# Designing a minibinder against a Streptomyces anti-sigma factor

This site on a Streptomyces anti-sigma factor mixes aliphatic and aromatic side chains with charges of both signs. A binder must cover nonpolar surface while accommodating polar groups that are costly to remove from water.

Target sequence: MGSSGEAGTLSASPGPPTSALRVLPLTDRPGWQAAGEVSLLTRPAWEQALCHLARSDEETCHLELSAVTFVEVAGVSALAMTAQGIPQGRRIVIEEPPAALRRVLDLFWPGLLTVEVMGR

Starting minibinder, 65 residues: SEEARRARRRARLAEYRILVREIKAAYADSGSREGEREMQRQLRTLRGLFVEILGFEAEELEALE

This is the structural model for those sequences.
Amino acid sequence: MGSSGEAGTLSASPGPPTSALRVLPLTDRPGWQAAGEVSLLTRPAWEQALCHLARSDEETCHLELSAVTFVEVAGVSALAMTAQGIPQGRRIVIEEPPAALRRVLDLFWPGLLTVEVMGR
Amino acid sequence: SEEARRARRRARLAEYRILVREIKAAYADSGSREGEREMQRQLRTLRGLFVEILGFEAEELEALE
Repeated sequence: MGSSGEAGTLSASPGPPTSALRVLPLTDRPGWQAAGEVSLLTRPAWEQALCHLARSDEETCHLELSAVTFVEVAGVSALAMTAQGIPQGRRIVIEEPPAALRRVLDLFWPGLLTVEVMGR
Repeated sequence: SEEARRARRRARLAEYRILVREIKAAYADSGSREGEREMQRQLRTLRGLFVEILGFEAEELEALE
């Protein structure tokens, strides 16, 4: 099943179909950035990132998602549940999420004060 | 007001249709039974949230898929 993907600008290699999610600390503000997909296969990495946000002592913590291409519905639910559990007065700022994430949050958790979505 | 409730309901169903479309698009390339099963799992999760949180009936949502 190999691919000679070197013809384009992408160097993708067709290995086993494993979704990937990478989570790294931001360098200029409290929080994390993620890249890839939030799916069943990457759910443990997503939940670990959510745990980091929940355990932060910062009043405002950022989750930068501009390089995230897909978030399954259950992943948005996990984010919402995490945000419901953090102390009053704390806030998670979600930056540049996939449109589906904002849509699901707005539909099911419109009064969630601990989450602010910025960008598209 | 009842007109406002009906408008909110229509808006919620419009959002449901958009989300269903987005889920189907995410799996359009799969062409496999595994991808089809995962797509259906996502749809079931979405329906569950609409039923449990927003009070829709499962049958009316399934009719929109």

All structures and outcomes described here are computed predictions, and none has been measured.

Binder helix 1 lies against target A100, R103 and V104, while helix 2 runs from target E72, V73 and A74 to L107 and F108. Each mutant is made from, and compared with, the best design so far, called the incumbent. Edits always name binder residues.

## E15L

E15L greatly reduces predicted binding. Binder E15, on helix 1, rests against target R103, whereas the mutant cannot be placed reliably. An acid plausibly suits this positively charged neighbour better than leucine does.

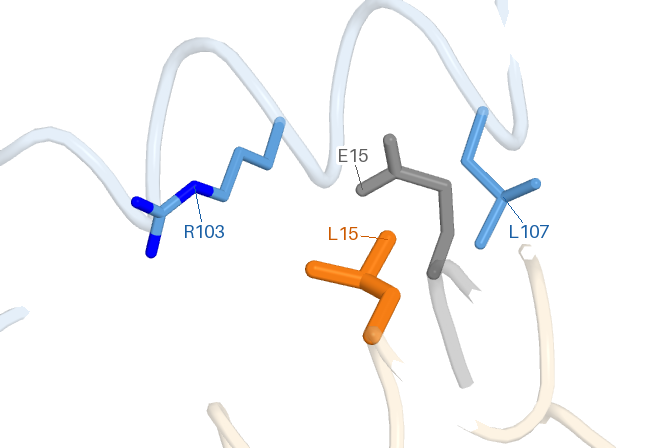
E15L beside target R103 and L107, with the old side chain gray, the new one orange and target residues blue. Here and below, any dashes link polar atoms that lie close in one sampled model; the text counts only contacts that most of the models share.

## I18E+L19V

I18E+L19V is predicted to be severely damaging. Binder I18 touches target R103, and L19 spans target A100, R103 and V104. The mutant has no dependable bound arrangement. Lost nonpolar packing may be responsible, but this pair cannot separate the two edits.

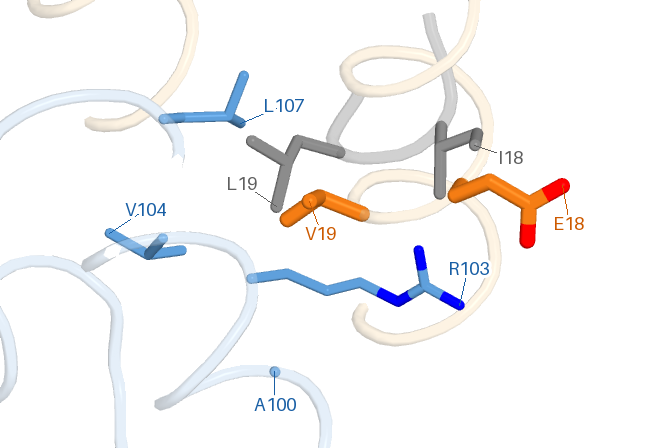
I18E+L19V with target A100, R103, V104 and L107.

## E22T

Predicted binding is reduced by E22T. Glutamate forms a salt bridge with target R103, while threonine only grazes target A100. Binder E15 also loses its contact with that arginine, suggesting a wider disturbance along helix 1.

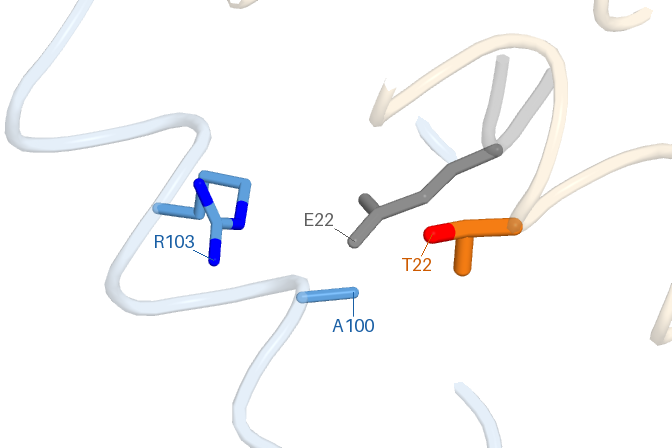
E22T with target A100 and R103.

## T45S

T45S is predicted to be deleterious. On helix 2, threonine covers target V73 and A74, but serine, lacking a methyl group, reaches only V73. New contacts elsewhere, including a salt bridge from binder R41 to target E72, apparently fail to compensate.

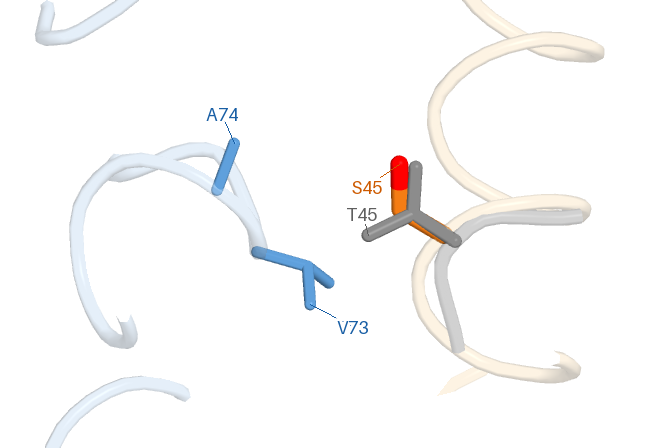
T45S with target V73 and A74.

## L46V

With L46V, predicted binding is reduced. Both side chains meet target V73, and binder R41 gains a salt bridge to target E72, so the contacts leave the decline unexplained.

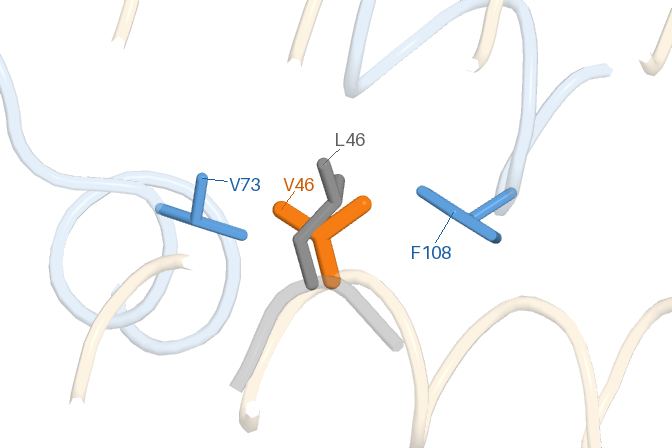
L46V with target V73 and F108.

## E15M+L46V

E15M+L46V is predicted to be damaging, and the starting design remains the incumbent. The original residues touch target R103 and V73, respectively, but the mutant's placement is uncertain. Since L46V is unfavorable alone, methionine's contribution is unclear.

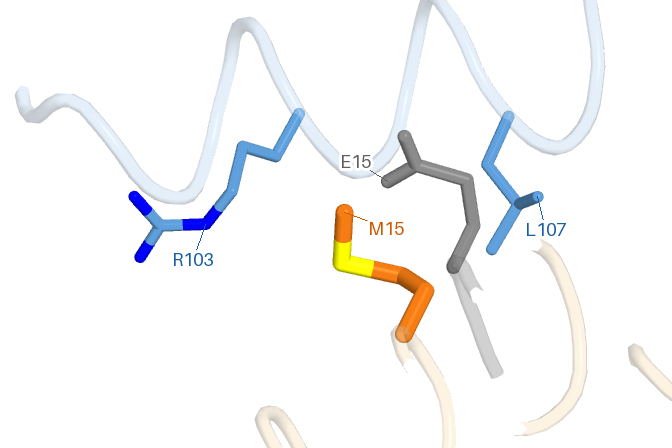
E15M with target R103 and L107.

## R12Q

R12Q improves predicted binding and is carried forward. Arginine on helix 1 only brushes target L107, whereas glutamine settles against it. Binder R41 also pairs with target E72, and binder L46 reaches target F108. A shorter, uncharged side chain may sit more comfortably beside the target leucine.

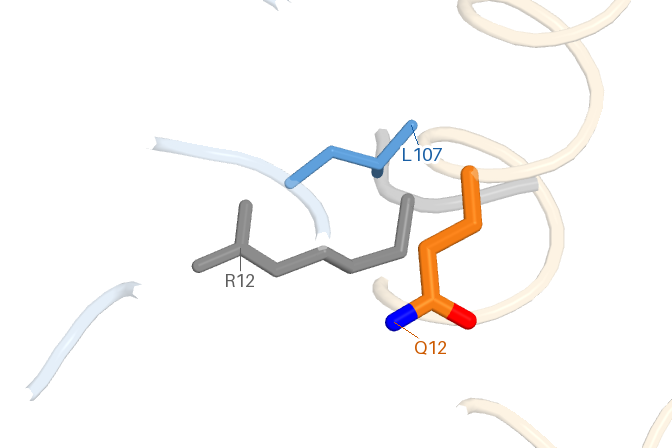
R12Q with target L107.

## S32I+L54V

S32I+L54V is predicted to be strongly deleterious. Loop position 32 makes no persistent target contact with either residue, while position 54 on helix 2 touches target F108 with both. Shorter, beta-branched valine might fit the helix less well, but neither edit is isolated.

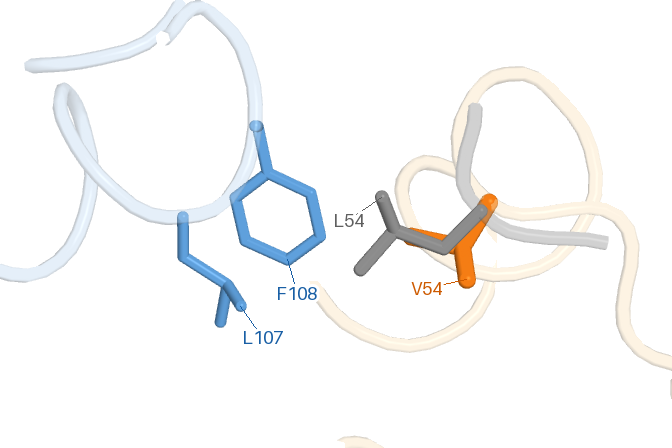
L54V with target L107 and F108.

## Q42N

Q42N is predicted to be beneficial and joins R12Q in the incumbent. Asparagine preserves glutamine's contact with target E72 and its hydrogen bond to the backbone of target V73, and adds packing against V73. Being one methylene shorter may let the amide bond with helix 2 seated more snugly.

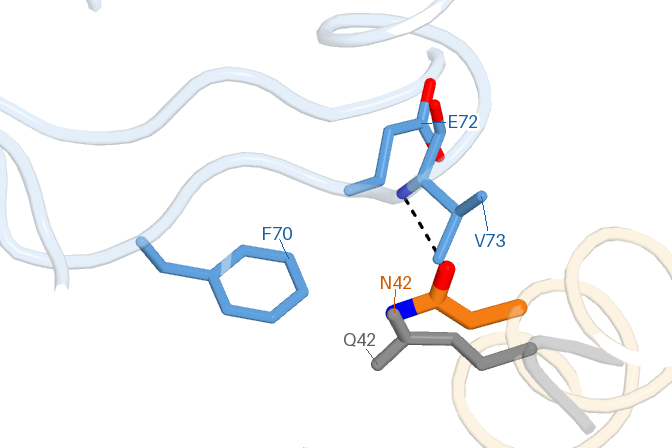
Q42N with target F70, E72 and V73.

## I18E

I18E leaves predicted binding essentially unchanged and is not kept. Isoleucine lies against target R103, which glutamate scarcely reaches despite its opposite charge. Binder L19 also loses contact with that arginine. This tolerance points toward L19V as the problem in I18E+L19V, although the background now differs.

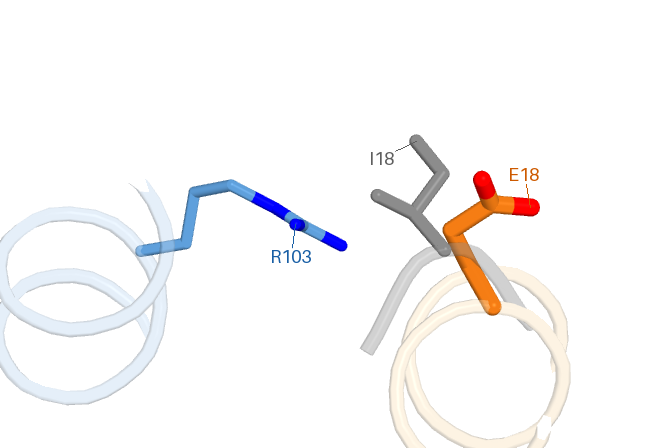
I18E with target R103.

## L49Y+L54M

Predicted binding is sharply reduced by L49Y+L54M. On helix 2, tyrosine keeps leucine's contacts with target F108 and W109, adding target V73 and a hydrogen bond to target S77. Methionine reaches target L107 as well as F108. However, binder Q12, N42 and L46 lose their packing against target L107, V73 and F108, respectively. The new side chains may gain local contacts by displacing the rest of the binder.

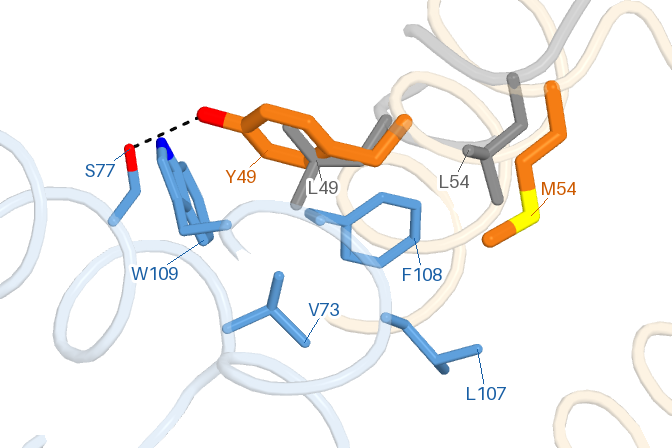
L49Y+L54M with target V73, S77, L107, F108 and W109.

## E57D

E57D is predicted to be neutral, so the incumbent stands. Neither acid engages the target consistently from this loop position, and the charge is conserved.

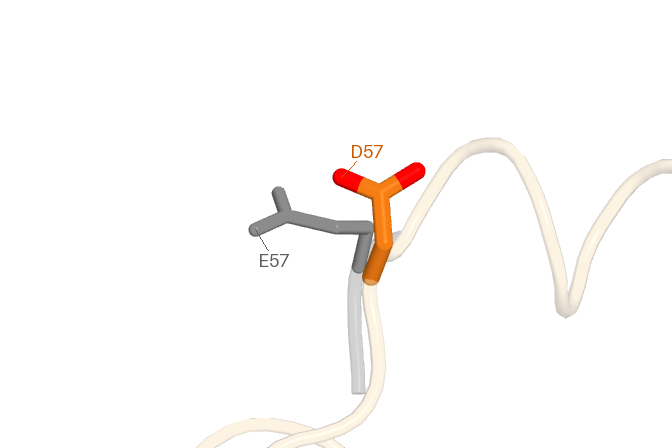
E57D, with no target residue near enough to show.

## T45Y+F50M

T45Y+F50M is predicted to be advantageous, and both edits enter the incumbent. Tyrosine retains threonine's contacts with target V73 and A74 and extends to hydrogen-bond with target S77. Farther along helix 2, methionine keeps phenylalanine's contact with target F108 but gives up L107. Binder N42 loses its packing against target V73. Either edit, or their combination, could account for the gain.

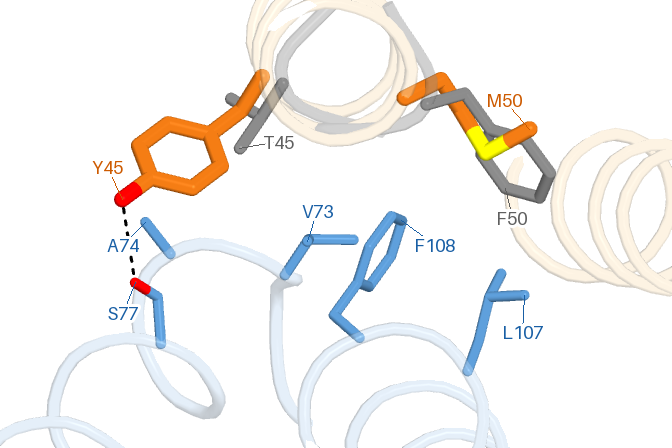
T45Y+F50M with target V73, A74, S77, L107 and F108.

## R41Q

R41Q is predicted to be tolerated but is not adopted. Arginine on helix 2 lies against target L40 and forms a salt bridge with target E72, whereas glutamine merely skims L40. The ion pair may barely repay its cost in lost hydration.

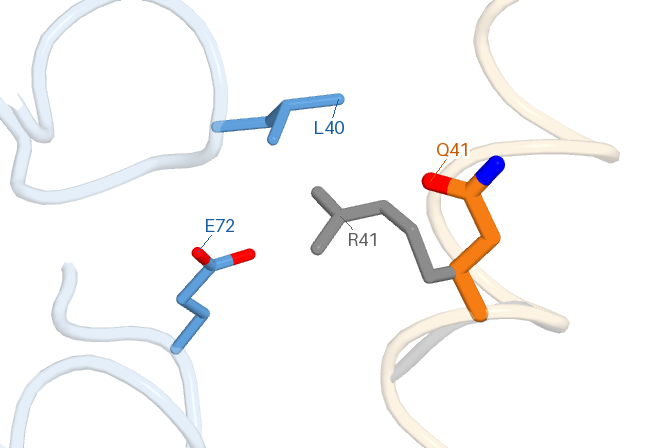
R41Q with target L40 and E72.

## Q12F+L49W

Q12F+L49W is predicted to be highly damaging. Position 12 still touches target L107, and tryptophan adds target S77 to leucine's contact with F108. Meanwhile, binder I53 loses target W109, and binder E38 approaches the like-charged target E72. Crowding at position 49 would fit both this mutant and L49Y+L54M, though neither isolates it.

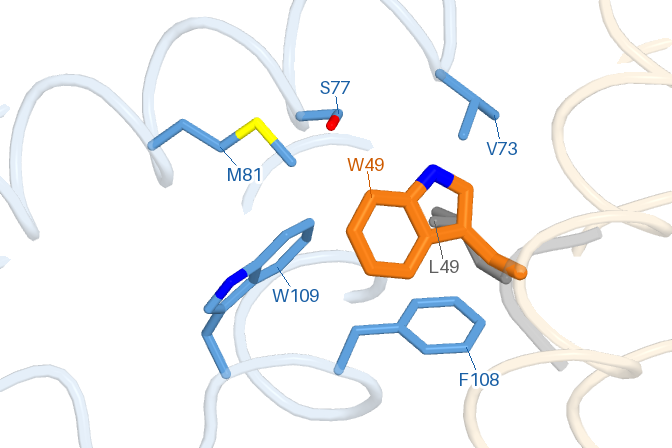
L49W with target V73, S77, M81, F108 and W109.

## I53V

Predicted binding is about unchanged with I53V, which is not retained. The smaller side chain on helix 2 keeps target F108 but loses W109, suggesting that the latter contact is dispensable.

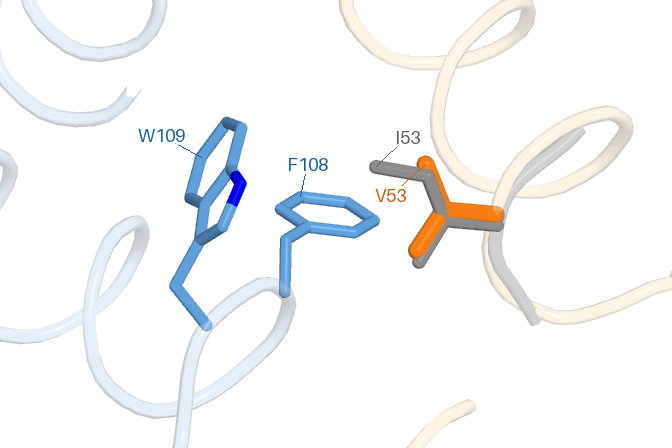
I53V with target F108 and W109.

## E22D

E22D is predicted to be neutral, and glutamate stays. Aspartate loses the salt bridge and makes only marginal contact with target R103. Unlike threonine, it preserves a nearby negative charge, which may suffice in this background.

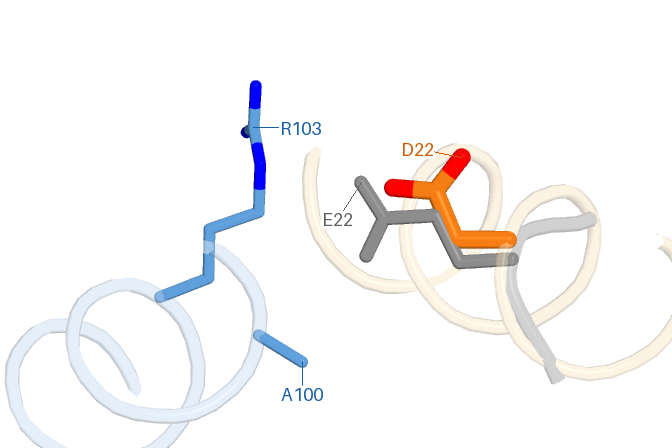
E22D with target A100 and R103.

## I18Y

I18Y is predicted to be tolerated, without displacing the incumbent. Tyrosine takes over isoleucine's contact with target R103, while binder L19 and E22 lose their packing and salt bridge to it. The aromatic ring against arginine may offset those losses.

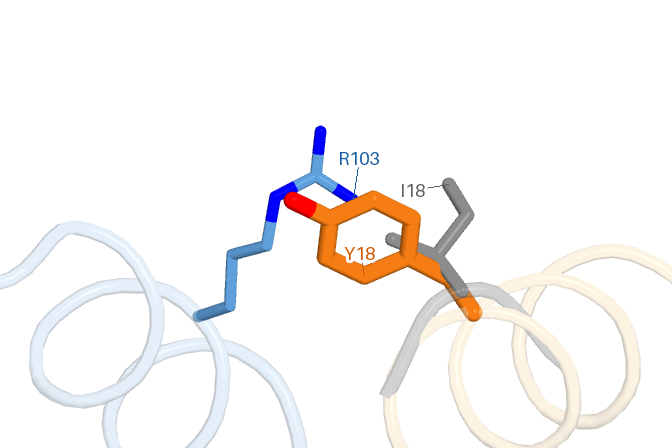
I18Y with target R103.

## N42D+Y45T

N42D+Y45T leaves predicted binding roughly unchanged and is not carried forward. Aspartate keeps the backbone hydrogen bond to target V73 and regains packing there, but puts negative charge beside target E72. Threonine holds target V73 and A74 while losing S77. Tyrosine therefore appears nonessential, although the two edits could offset each other.

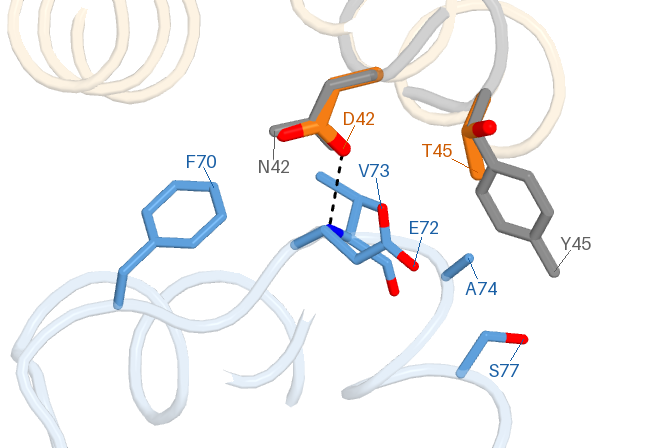
N42D+Y45T with target F70, E72, V73, A74 and S77.

## R12Q+Q42N+T45Y+F50M

The best design overall carries these four edits. Its interface is modelled with confidence, and its predicted binding is greatly improved over the start.

Final sequence: SEEARRARRRAQLAEYRILVREIKAAYADSGSREGEREMQRNLRYLRGLMVEILGFEAEELEALE

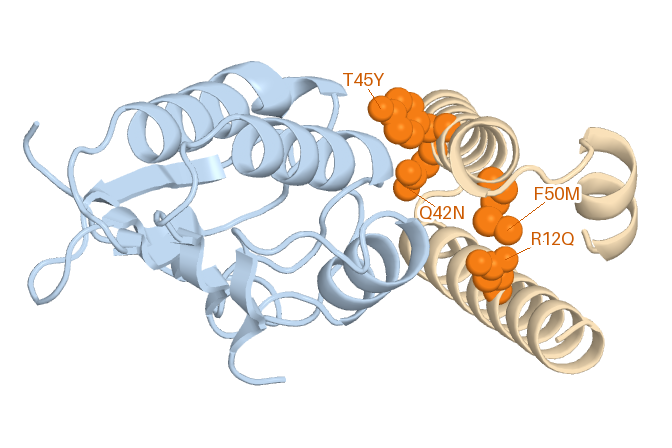
The final complex, with the target pale blue, the binder pale orange and side chains that differ from the start as orange spheres.

## What this target wants from a binder

On helix 1, the predictions favor acids at binder positions 15 and 22, both paired with target R103 in the final model, and leucine at 19 across target A100, R103 and V104. Glutamine is preferred to arginine at 12, beside target L107.

On helix 2, they favor asparagine at 42 for bonding to the backbone of target V73, and a side chain at 45 that covers target V73 and A74, as threonine and tyrosine do. Nonpolar binder L46, L49, M50, I53 and L54 surround target F108, with M50 introduced only alongside Y45. Binder positions 18, 41, 53 and 57 tolerate the single edits tried.

The predictions disfavor removing the charge at binder positions 15 or 22, serine at 45 and valine at 46. Paired edits also caution, less conclusively, against valine at 19 or 54 and large aromatics at 49, where added contacts come with losses elsewhere in the interface.